# Mutating a helical minibinder against CymR

The binder covers a patch of the bacterial helix-turn-helix transcriptional regulator CymR that runs from the N-terminal helix, across a neighbouring helical face, to a pair of strands and the loop between them. The surface mixes exposed hydrophobic side chains with polar and charged ones.

The target sequence is: MKLTLRGYYAILALTTLARNLGQENQTRLEEIAEQHPIPETFLLQIFQTLKRSGLIQSKRGAHGGFQLARSPESIRLSEIIESVEGEILPSPMNERGEGAGLNDTCSALDSFWKELRDRVKEVFDSYSLADVTERVHNRKEPMYYI

The starting binder, a 63-residue miniprotein, is: SNEAEEYMEQGFYMTVDEFVDMLIDFREDGREFSEEKIERYAEEYGMDEEEIEEVIEDFFADQ

Predicted structure:
Amino acid sequence: MKLTLRGYYAILALTTLARNLGQENQTRLEEIAEQHPIPETFLLQIFQTLKRSGLIQSKRGAHGGFQLARSPESIRLSEIIESVEGEILPSPMNERGEGAGLNDTCSALDSFWKELRDRVKEVFDSYSLADVTERVHNRKEPMYYI
Amino acid sequence: SNEAEEYMEQGFYMTVDEFVDMLIDFREDGREFSEEKIERYAEEYGMDEEEIEEVIEDFFADQ
């Protein structure tokens, strides 16, 4: 897995939505693009993906915006990454289906690879969007990489 | 093209059809897109005049 600009921008956008949960339930796309140097078309693509994954909702109207579909505490970092970047450490044997059936050594390697992937995913699962938002909100470093 | 490879590396490549489908998905949620707004988005993405006309035509024809 490689974290691309797509993943970075998705995290920036979601932490912005999480920070704005107070008195206001919606954030306009233009507001995010002003706070972070992200092209609006890239934000649209990210938000389409996040909406389809059930992480955000789009609201109707001329002043419509976006909001989190679930609490930041319930959204796992693994969920965010896999929504926008794809499966973390996918098996190279994905095309072979159930266990491939080549031999016992291949089956054992597939099981070990899955075990390793599950442990890496568990690290990402240990952080919520709330955890990430708190870490970046309480820092004074600007969030404008690239 | 070179631009398409850069967008794929960054994770943002879309065909014209995918771009139109994205705009339609948001319209179904009740968001409004003026022709001027769509043109600006397509220009920002790097589409040429023919592609922009196709995006606008297809977006409004789908109503």
């Amino acid at each position: 897995m490689k974290l691309t600009l797509r993943g970075y921008y998705a995290i920036l956008a979601l932490t912005t939505l999480a920070r704005n949960l107070g008195q206001e339930n919606q954030t306009r796309l233009e507001e995010i693009a002003e706070q972070h140097p992200i092209p609006e078309t890239f934000l649209l693509q990210i938000f389409q993906t996040l909406k389809r994954s059930g992480l955000i909702q789009s609201k109707r109207g001329a002043h419509g915006g976006f909001q989190l579909a679930r609490s930041p505490e319930s959204i796992r970092l693994s969920e965010i990454i896999e929504s926008v970047e794809g499966e973390i450490l996918p098996s190279p044997m994905n095309e072979r289906g159930e266990g491939a059936g080549l031999n016992d050594t291949c089956s054992a390697l597939d099981s070990f690879w899955k075990e390793l992937r599950d442990r890496v995913k568990e690290v990402f699962d240990s952080y919520s969007l709330a955890d990430v938002t708190e870490r970046v909100h309480n820092r004074k470093e600007p969030m404008y990489y690239i | 093209s070179n631009e398409a490879e850069e967008y794929m590396e960054q994770g943002f490549y879309m065909t014209v059809d995918e771009f139109v489908d994205m705009l339609i998905d948001f319209r179904e949620d009740g968001r409004e897109f003026s022709e001027e707004k769509i043109e600006r988005y397509a220009e920002e993405y790097g589409m040429d005049e023919e592609e922009i006309e196709e995006v606008i035509e297809d977006f409004f024809a789908d109503q």

Nothing here has been assayed: every structure and every effect on binding is a model's prediction. Each mutant is made from the running best, initially the starting binder, and compared with it.

## Phe26 to Val

Phe26, in the binder's second helix, rests against the target's Leu44, Phe47, Gln48 and Phe66. Set against the running best, the Val mutant is predicted to bind worse. It cannot be placed reliably on the target. Valine is probably too short to span this largely hydrophobic patch, and its branched side chain suits a helix poorly.

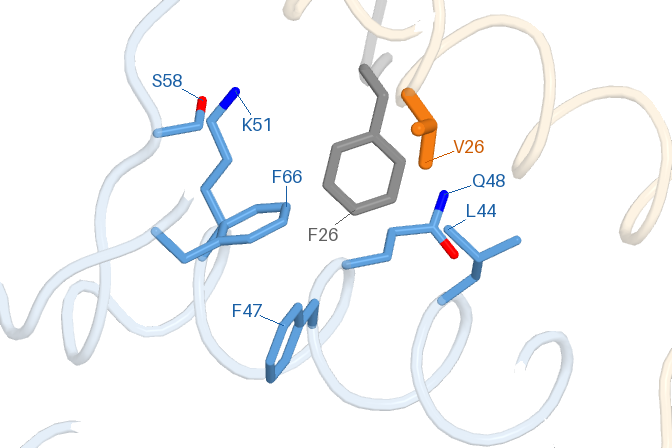
Phe26 to Val, with the old side chain in gray, the new one in orange and target residues, including Leu44, Phe47 and Phe66, in blue. In every panel, a dashed line is a polar contact in that particular model; the text counts only contacts that most of the models share.

## Glu9 to Thr and Arg31 to Ile

Glu9, in the binder's first helix, only grazes the target's Thr4, while Arg31, in the loop after the second helix, lies against the target's Phe66. The double mutant keeps about the same predicted affinity and is not carried forward. Thr9 makes no lasting contact, Ile31 leans on the target's Ser58, and binder Lys37 loses its salt bridge to target Glu40. These look like peripheral changes, though opposing effects could be cancelling.

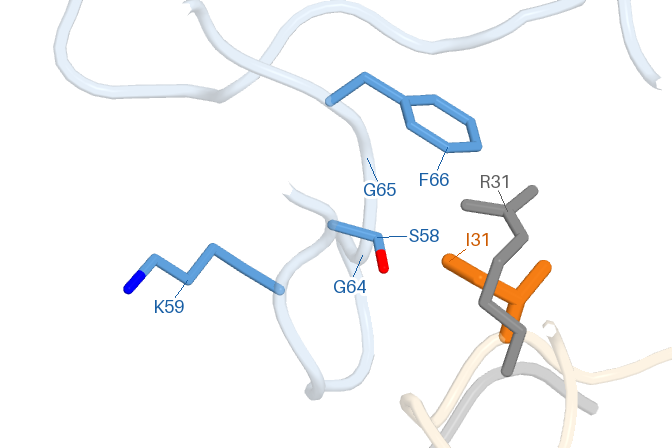
Arg31 to Ile, with target residues including Ser58, Gly64 and Phe66.

## Tyr41 to Glu

Tyr41, in the binder's third helix, hydrogen-bonds to the target's Glu40 and lies across Glu40, Thr41 and Leu44. The binder with Glu here underperforms the running best in the prediction. The new side chain still touches target Thr41, but leaves Leu44 and brings a negative charge close to Glu40. Repulsion and lost hydrophobic cover are both plausible costs.

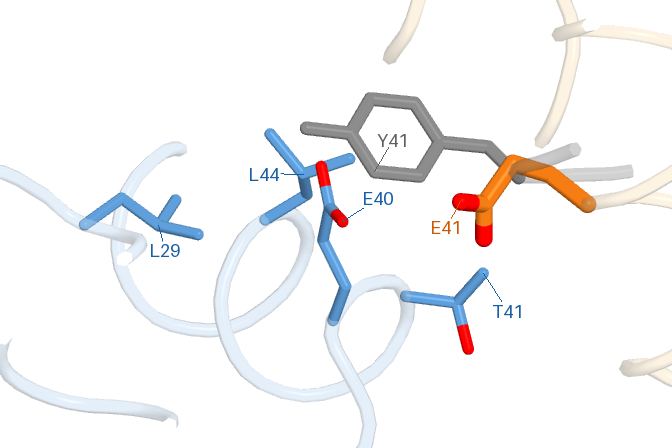
Tyr41 to Glu, with the target's Leu29, Glu40, Thr41 and Leu44.

## Phe26 to Tyr and Glu44 to Gln

Binder Phe26 covers the patch around the target's Leu44 and Phe47. Binder Glu44, in the third helix, touches target Pro39 and hydrogen-bonds to the Thr41 side chain and the backbone of Glu40 and Thr41. The computed verdict is an improved binder, and this pair enters the running best.

Tyr26 stays against target Leu44 and hydrogen-bonds to its backbone, while Gln44 simply rests on target Thr41. Backbone hydrogen bonds also appear from binder Gln10 to target Thr4 and Arg6, and from binder Glu28 to target Arg60. The hydroxyl may anchor the ring, and the amide may ease repulsion near target Glu40, but neither mutation is tested alone.

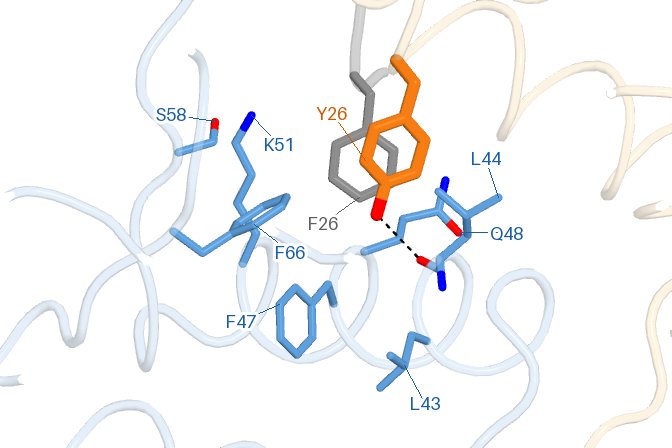
Phe26 to Tyr, with target residues including Leu44, Phe47, Gln48 and Phe66.

## Phe12 to Tyr and Tyr41 to Thr

Phe12, in the loop after the binder's first helix, nestles among the target's Leu5, Arg6, Tyr9, Phe42 and Ile46. Binder Tyr41 spans target Glu40, Thr41 and Leu44. Compared with the running best, this mutant's predicted binding is weaker. Tyr12 retains only target Arg6 and Phe42, and the binder's new Thr41 touches only the target's Thr41. Both sites lose hydrophobic contact, so either could be responsible.

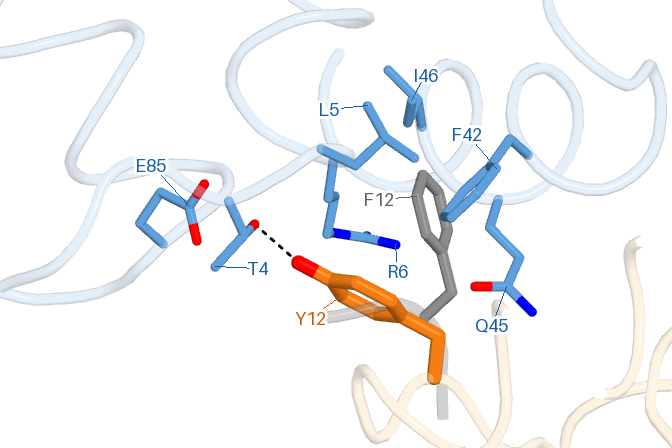
Phe12 to Tyr, with target residues including Leu5, Arg6, Phe42 and Ile46.

## Phe12 to Tyr

Here binder Phe12, in its niche beside the target's Leu5 and Ile46, is the only residue changed. The mutant loses predicted affinity. Tyr12 hydrogen-bonds to the backbone of target Arg6 and touches Phe42 and Gln45, but parts from Leu5, Tyr9 and Ile46. Binder Gln10 also loses its backbone bonds to target Thr4 and Arg6. I infer that the niche has no room for the hydroxyl, so the ring shifts and disturbs its neighbours.

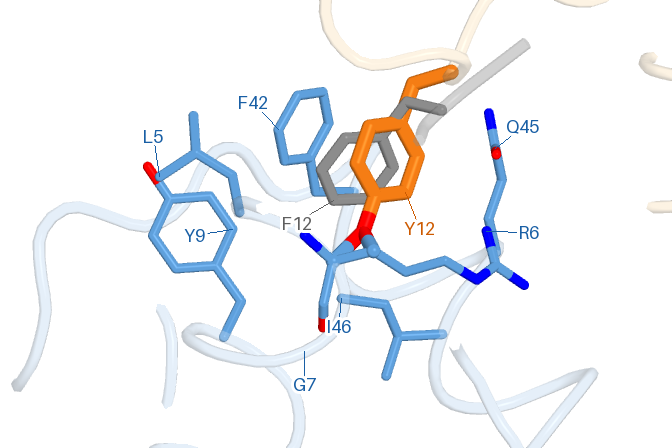
Phe12 to Tyr, with target residues including Leu5, Arg6, Tyr9, Gln45 and Ile46.

## Tyr7 to Val and Phe12 to Tyr

Tyr7, in the binder's first helix, leans on the target's Phe42, which also borders the niche holding binder Phe12. With both replaced, the binder is expected to fall short of the running best. Val7 still reaches target Phe42, while Tyr12 moves toward Thr41 and Gln45 and hydrogen-bonds to the backbone of Thr41 and Phe42. Binder Gln10 loses its hold on target Thr4, Leu5 and Arg6. Since Tyr12 is unfavorable alone, this says little about Val7.

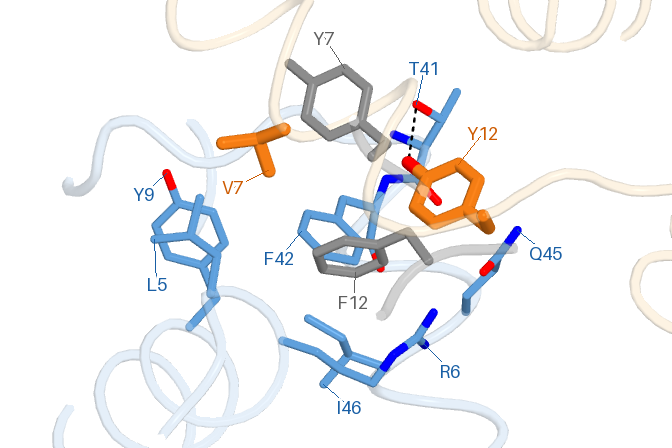
Phe12 to Tyr and Tyr7 to Val, with target residues including Leu5, Thr41, Phe42 and Gln45.

## Phe12 to Asn

This mutation removes the binder's ring from among the target's Leu5, Arg6, Tyr9, Phe42 and Ile46. The model's verdict is an equivalent binder, so Phe12 stays. Asn12 lies against target Arg6 and hydrogen-bonds to it, and its backbone bonds to target Gln45. Binder Glu6 and Tyr7 pick up contacts with target Leu5 and Arg6, respectively. These may offset the lost ring, which suggests that Tyr12 suffers from its size or shape more than its polarity.

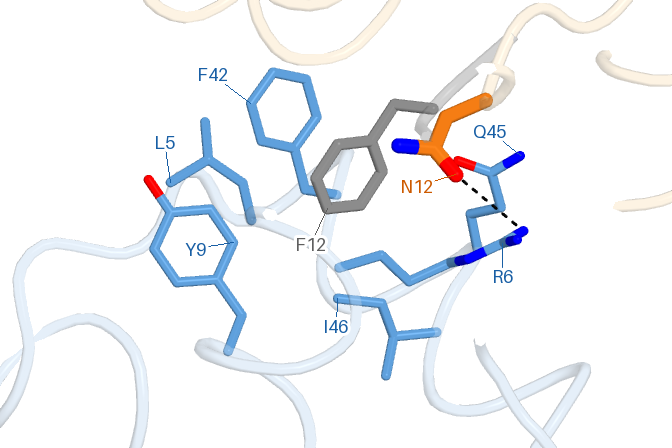
Phe12 to Asn, with target residues including Arg6, Phe42 and Gln45.

## Tyr26 to Leu and Gln44 to Asn

Binder Tyr26 touches the target's Leu44 and bonds to its backbone, and binder Gln44 rests on target Thr41. Against the running best, this mutant is predicted to bind far worse. No dependable complex emerges, so there are no new contacts to read. The result resembles that of Val26 and fits a need for an aromatic ring there, although the shorter Asn44 may contribute.

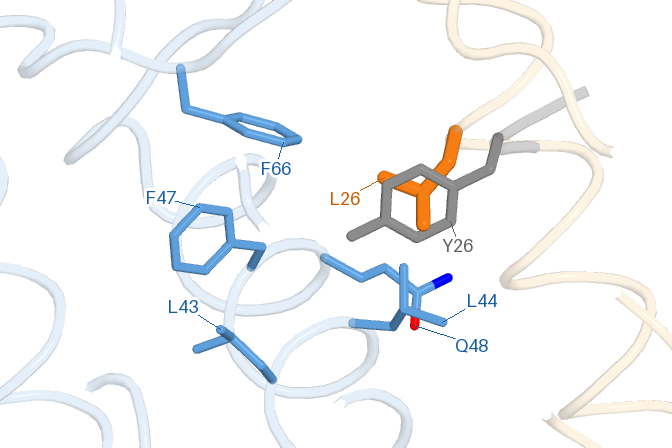
Tyr26 to Leu, with target residues including Leu44, Phe47 and Phe66.

## Tyr45 to Val

Tyr45, in the binder's third helix, lies on the target's Thr41 and Phe42 and hydrogen-bonds to its Gln45. The Val mutant holds its predicted affinity, and the running best is unchanged. Val45 touches only target Phe42, while binder Phe12 gains contact with target Gln45. The tyrosine apparently contributes little that cannot be made up.

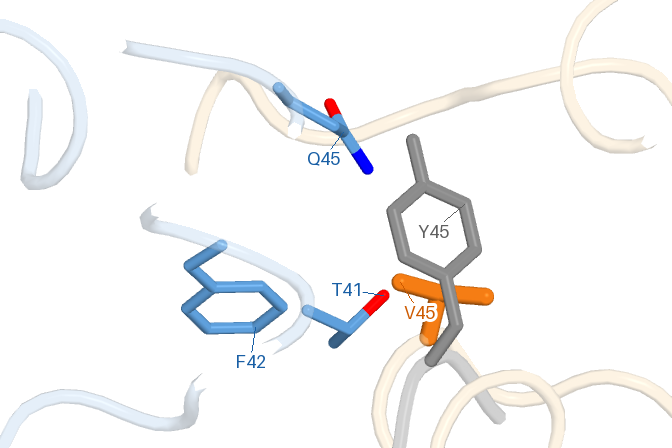
Tyr45 to Val, with the target's Thr41, Phe42 and Gln45.

## Glu28 to Pro and Arg31 to Gln

Glu28, late in the binder's second helix, makes a backbone hydrogen bond to the target's Arg60, and binder Arg31 now forms a salt bridge with target Glu30. The binder carrying both mutations trails the running best in the model. Pro28 keeps the backbone bond, but Gln31 has no stable partner, and binder Asp29 loses its links to target Arg60 and Gly61. Proline may distort the end of the helix, or the missing positive charge may matter; the two cannot be separated here.

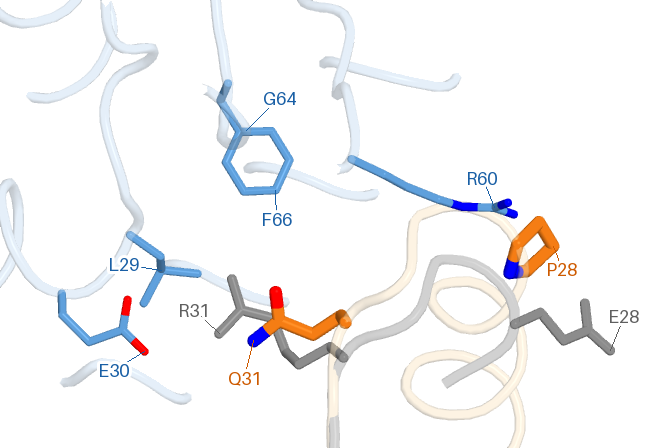
Arg31 to Gln and Glu28 to Pro, with target residues including Glu30, Arg60 and Gly64.

## Phe19 to Tyr

Phe19, in the binder's second helix, just brushes the target's Thr41. The prediction is for an equivalent binder, and the mutation is not kept. Tyr19 makes no persistent target contact, so the hydroxyl probably has little to gain or disrupt at the interface.

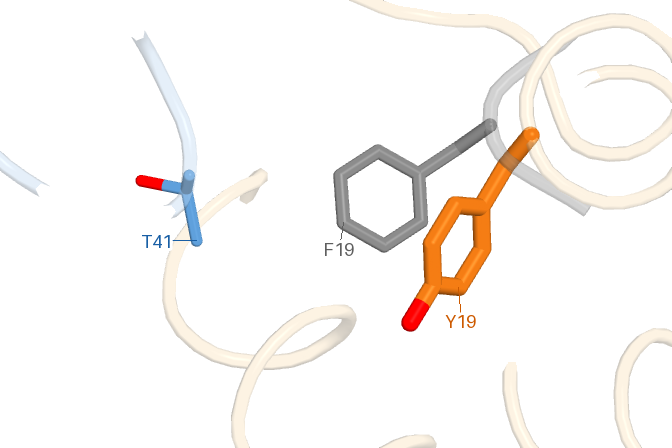
Phe19 to Tyr, with the target's Thr41.

## Tyr41 to Leu

Binder Tyr41 covers the target's Glu40, Thr41 and Leu44, with a hydrogen bond to Glu40. Beside the running best, the Leu mutant's computed binding is about the same, so Tyr41 remains. Leucine covers the same residues without that bond, and binder Lys37 regains its salt bridge to target Glu40. Taken with the Glu and Thr mutants, this suggests that nonpolar bulk reaching target Leu44 matters more than the hydroxyl.

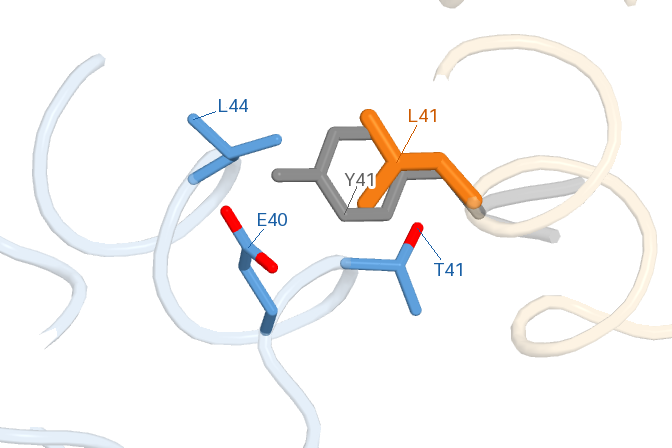
Tyr41 to Leu, with the target's Glu40, Thr41 and Leu44.

## Gly30 to Ala

Gly30, in the loop just after the binder's second helix, makes only glancing contact with the target's Gly61 and Ala62. The Ala mutant suffers a large loss of predicted affinity. The model finds no convincing way to seat it, and such light contacts hardly explain why. Glycine may permit a backbone turn that alanine resists, or the target's loop may leave no space for a methyl group.

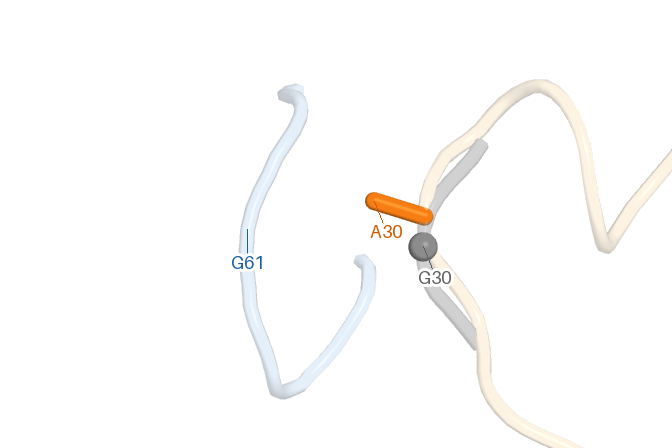
Gly30 to Ala, with the target's Gly61.

## Tyr7 to Leu

Binder Tyr7 rests against the target's Phe42. The binder with Leu here is predicted to outbind the running best and takes its place. Leu7 keeps the Phe42 contact, and binder Gln10 gains a backbone-to-backbone hydrogen bond with target Leu5. A smaller, helix-friendly hydrophobe may let the first helix settle closer to the target's N-terminus.

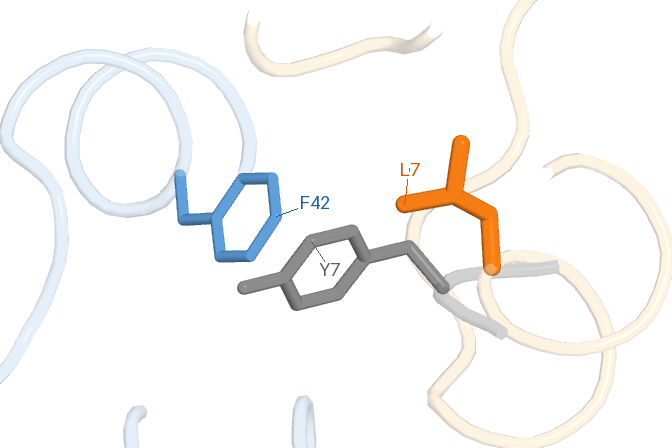
Tyr7 to Leu, with the target's Phe42.

## Tyr45 to Arg

Binder Tyr45 now lies against the target's Thr41, Phe42 and Gln45, hydrogen-bonding to the Thr41 backbone and to Gln45. The modelled verdict is an improved binder, and Arg45 joins Leu7 in the running best. Arginine keeps both bonds, adds one to the side chain of target Thr41, and still lies on Thr41 and Phe42. Binder Phe33 also comes against target Leu44. Arginine's long stem and multiple hydrogen-bond donors probably suit this mixed surface, offering something that neither tyrosine nor valine does.

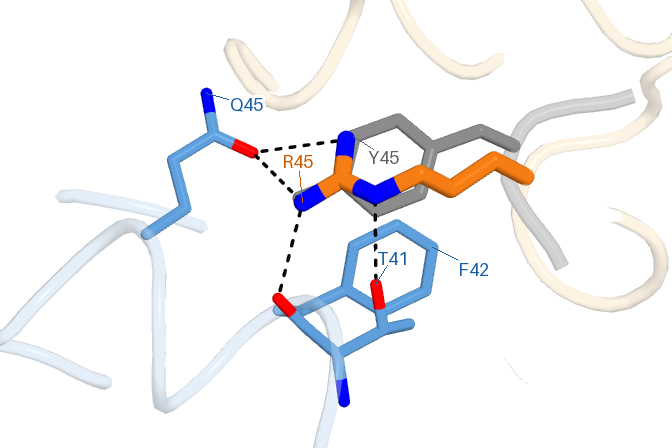
Tyr45 to Arg, with the target's Thr41, Phe42 and Gln45.

## Arg31 to Phe and Arg40 to Lys

Binder Arg31 pairs with the target's Glu30 and hydrogen-bonds to the backbone of Gly64, whereas Arg40, in the binder's third helix, has no regular target partner. Relative to the running best, this mutant is predicted to bind worse and is set aside. Phe31 lies on target Ser58, Gly64 and Phe66, and Lys40 remains disengaged. Backbone bonds are lost from binder Gln10 to target Leu5 and Arg6, and from binder Glu28 to target Arg60. Trading Arg31's polar links for nonpolar contact is the likelier cause, though it is not isolated.

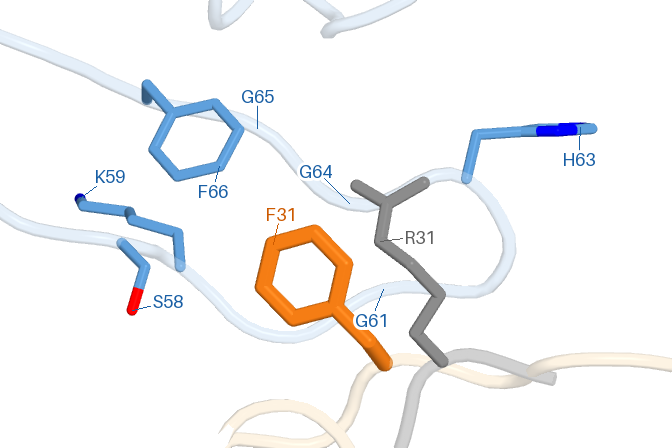
Arg31 to Phe, with target residues including Ser58, Gly64 and Phe66.

## The design with Leu7, Tyr26, Gln44 and Arg45

The best design overall carries Tyr7 to Leu, Phe26 to Tyr, Glu44 to Gln and Tyr45 to Arg. It is predicted to bind far better than the starting binder, with a confidently modelled interface.

Its sequence is: SNEAEELMEQGFYMTVDEFVDMLIDYREDGREFSEEKIERYAEQRGMDEEEIEEVIEDFFADQ

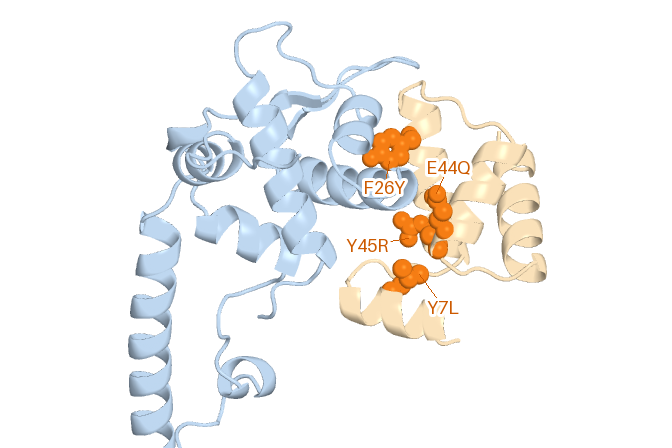
The whole final complex, with the target in pale blue, the binder in pale orange and the side chains that differ from the start as orange spheres.

## What CymR wants from a binder

The predictions favor nonpolar cover over the target's Leu44, supplied by binder Met22, Phe33, an aromatic ring at 26 and a large uncharged residue, Tyr or Leu, at 41. Tyr26 paired with Gln44 is the preferred combination. Around target Thr41, Phe42 and Gln45, they favor Leu at binder position 7 and Arg at 45. Position 12 does well with Phe and tolerates Asn.

The edges of the modelled interface are largely polar. Binder Gln10 and Gly11 make backbone bonds to the target's N-terminal helix and the residue before it. At the other edge, binder Asp25 pairs with target Arg52, and binder Asp29 with target Lys51 and Arg60. Binder Gly30 bonds to the backbone of target Ala62 and appears to need to remain glycine. Arg31, paired with target Glu30, seems worth keeping, although an early mutant containing Ile31 fared no worse.

The models argue against aliphatic residues at binder position 26, Tyr at 12, a negative charge at 41 beside the target's Glu40, and even a methyl group at 30.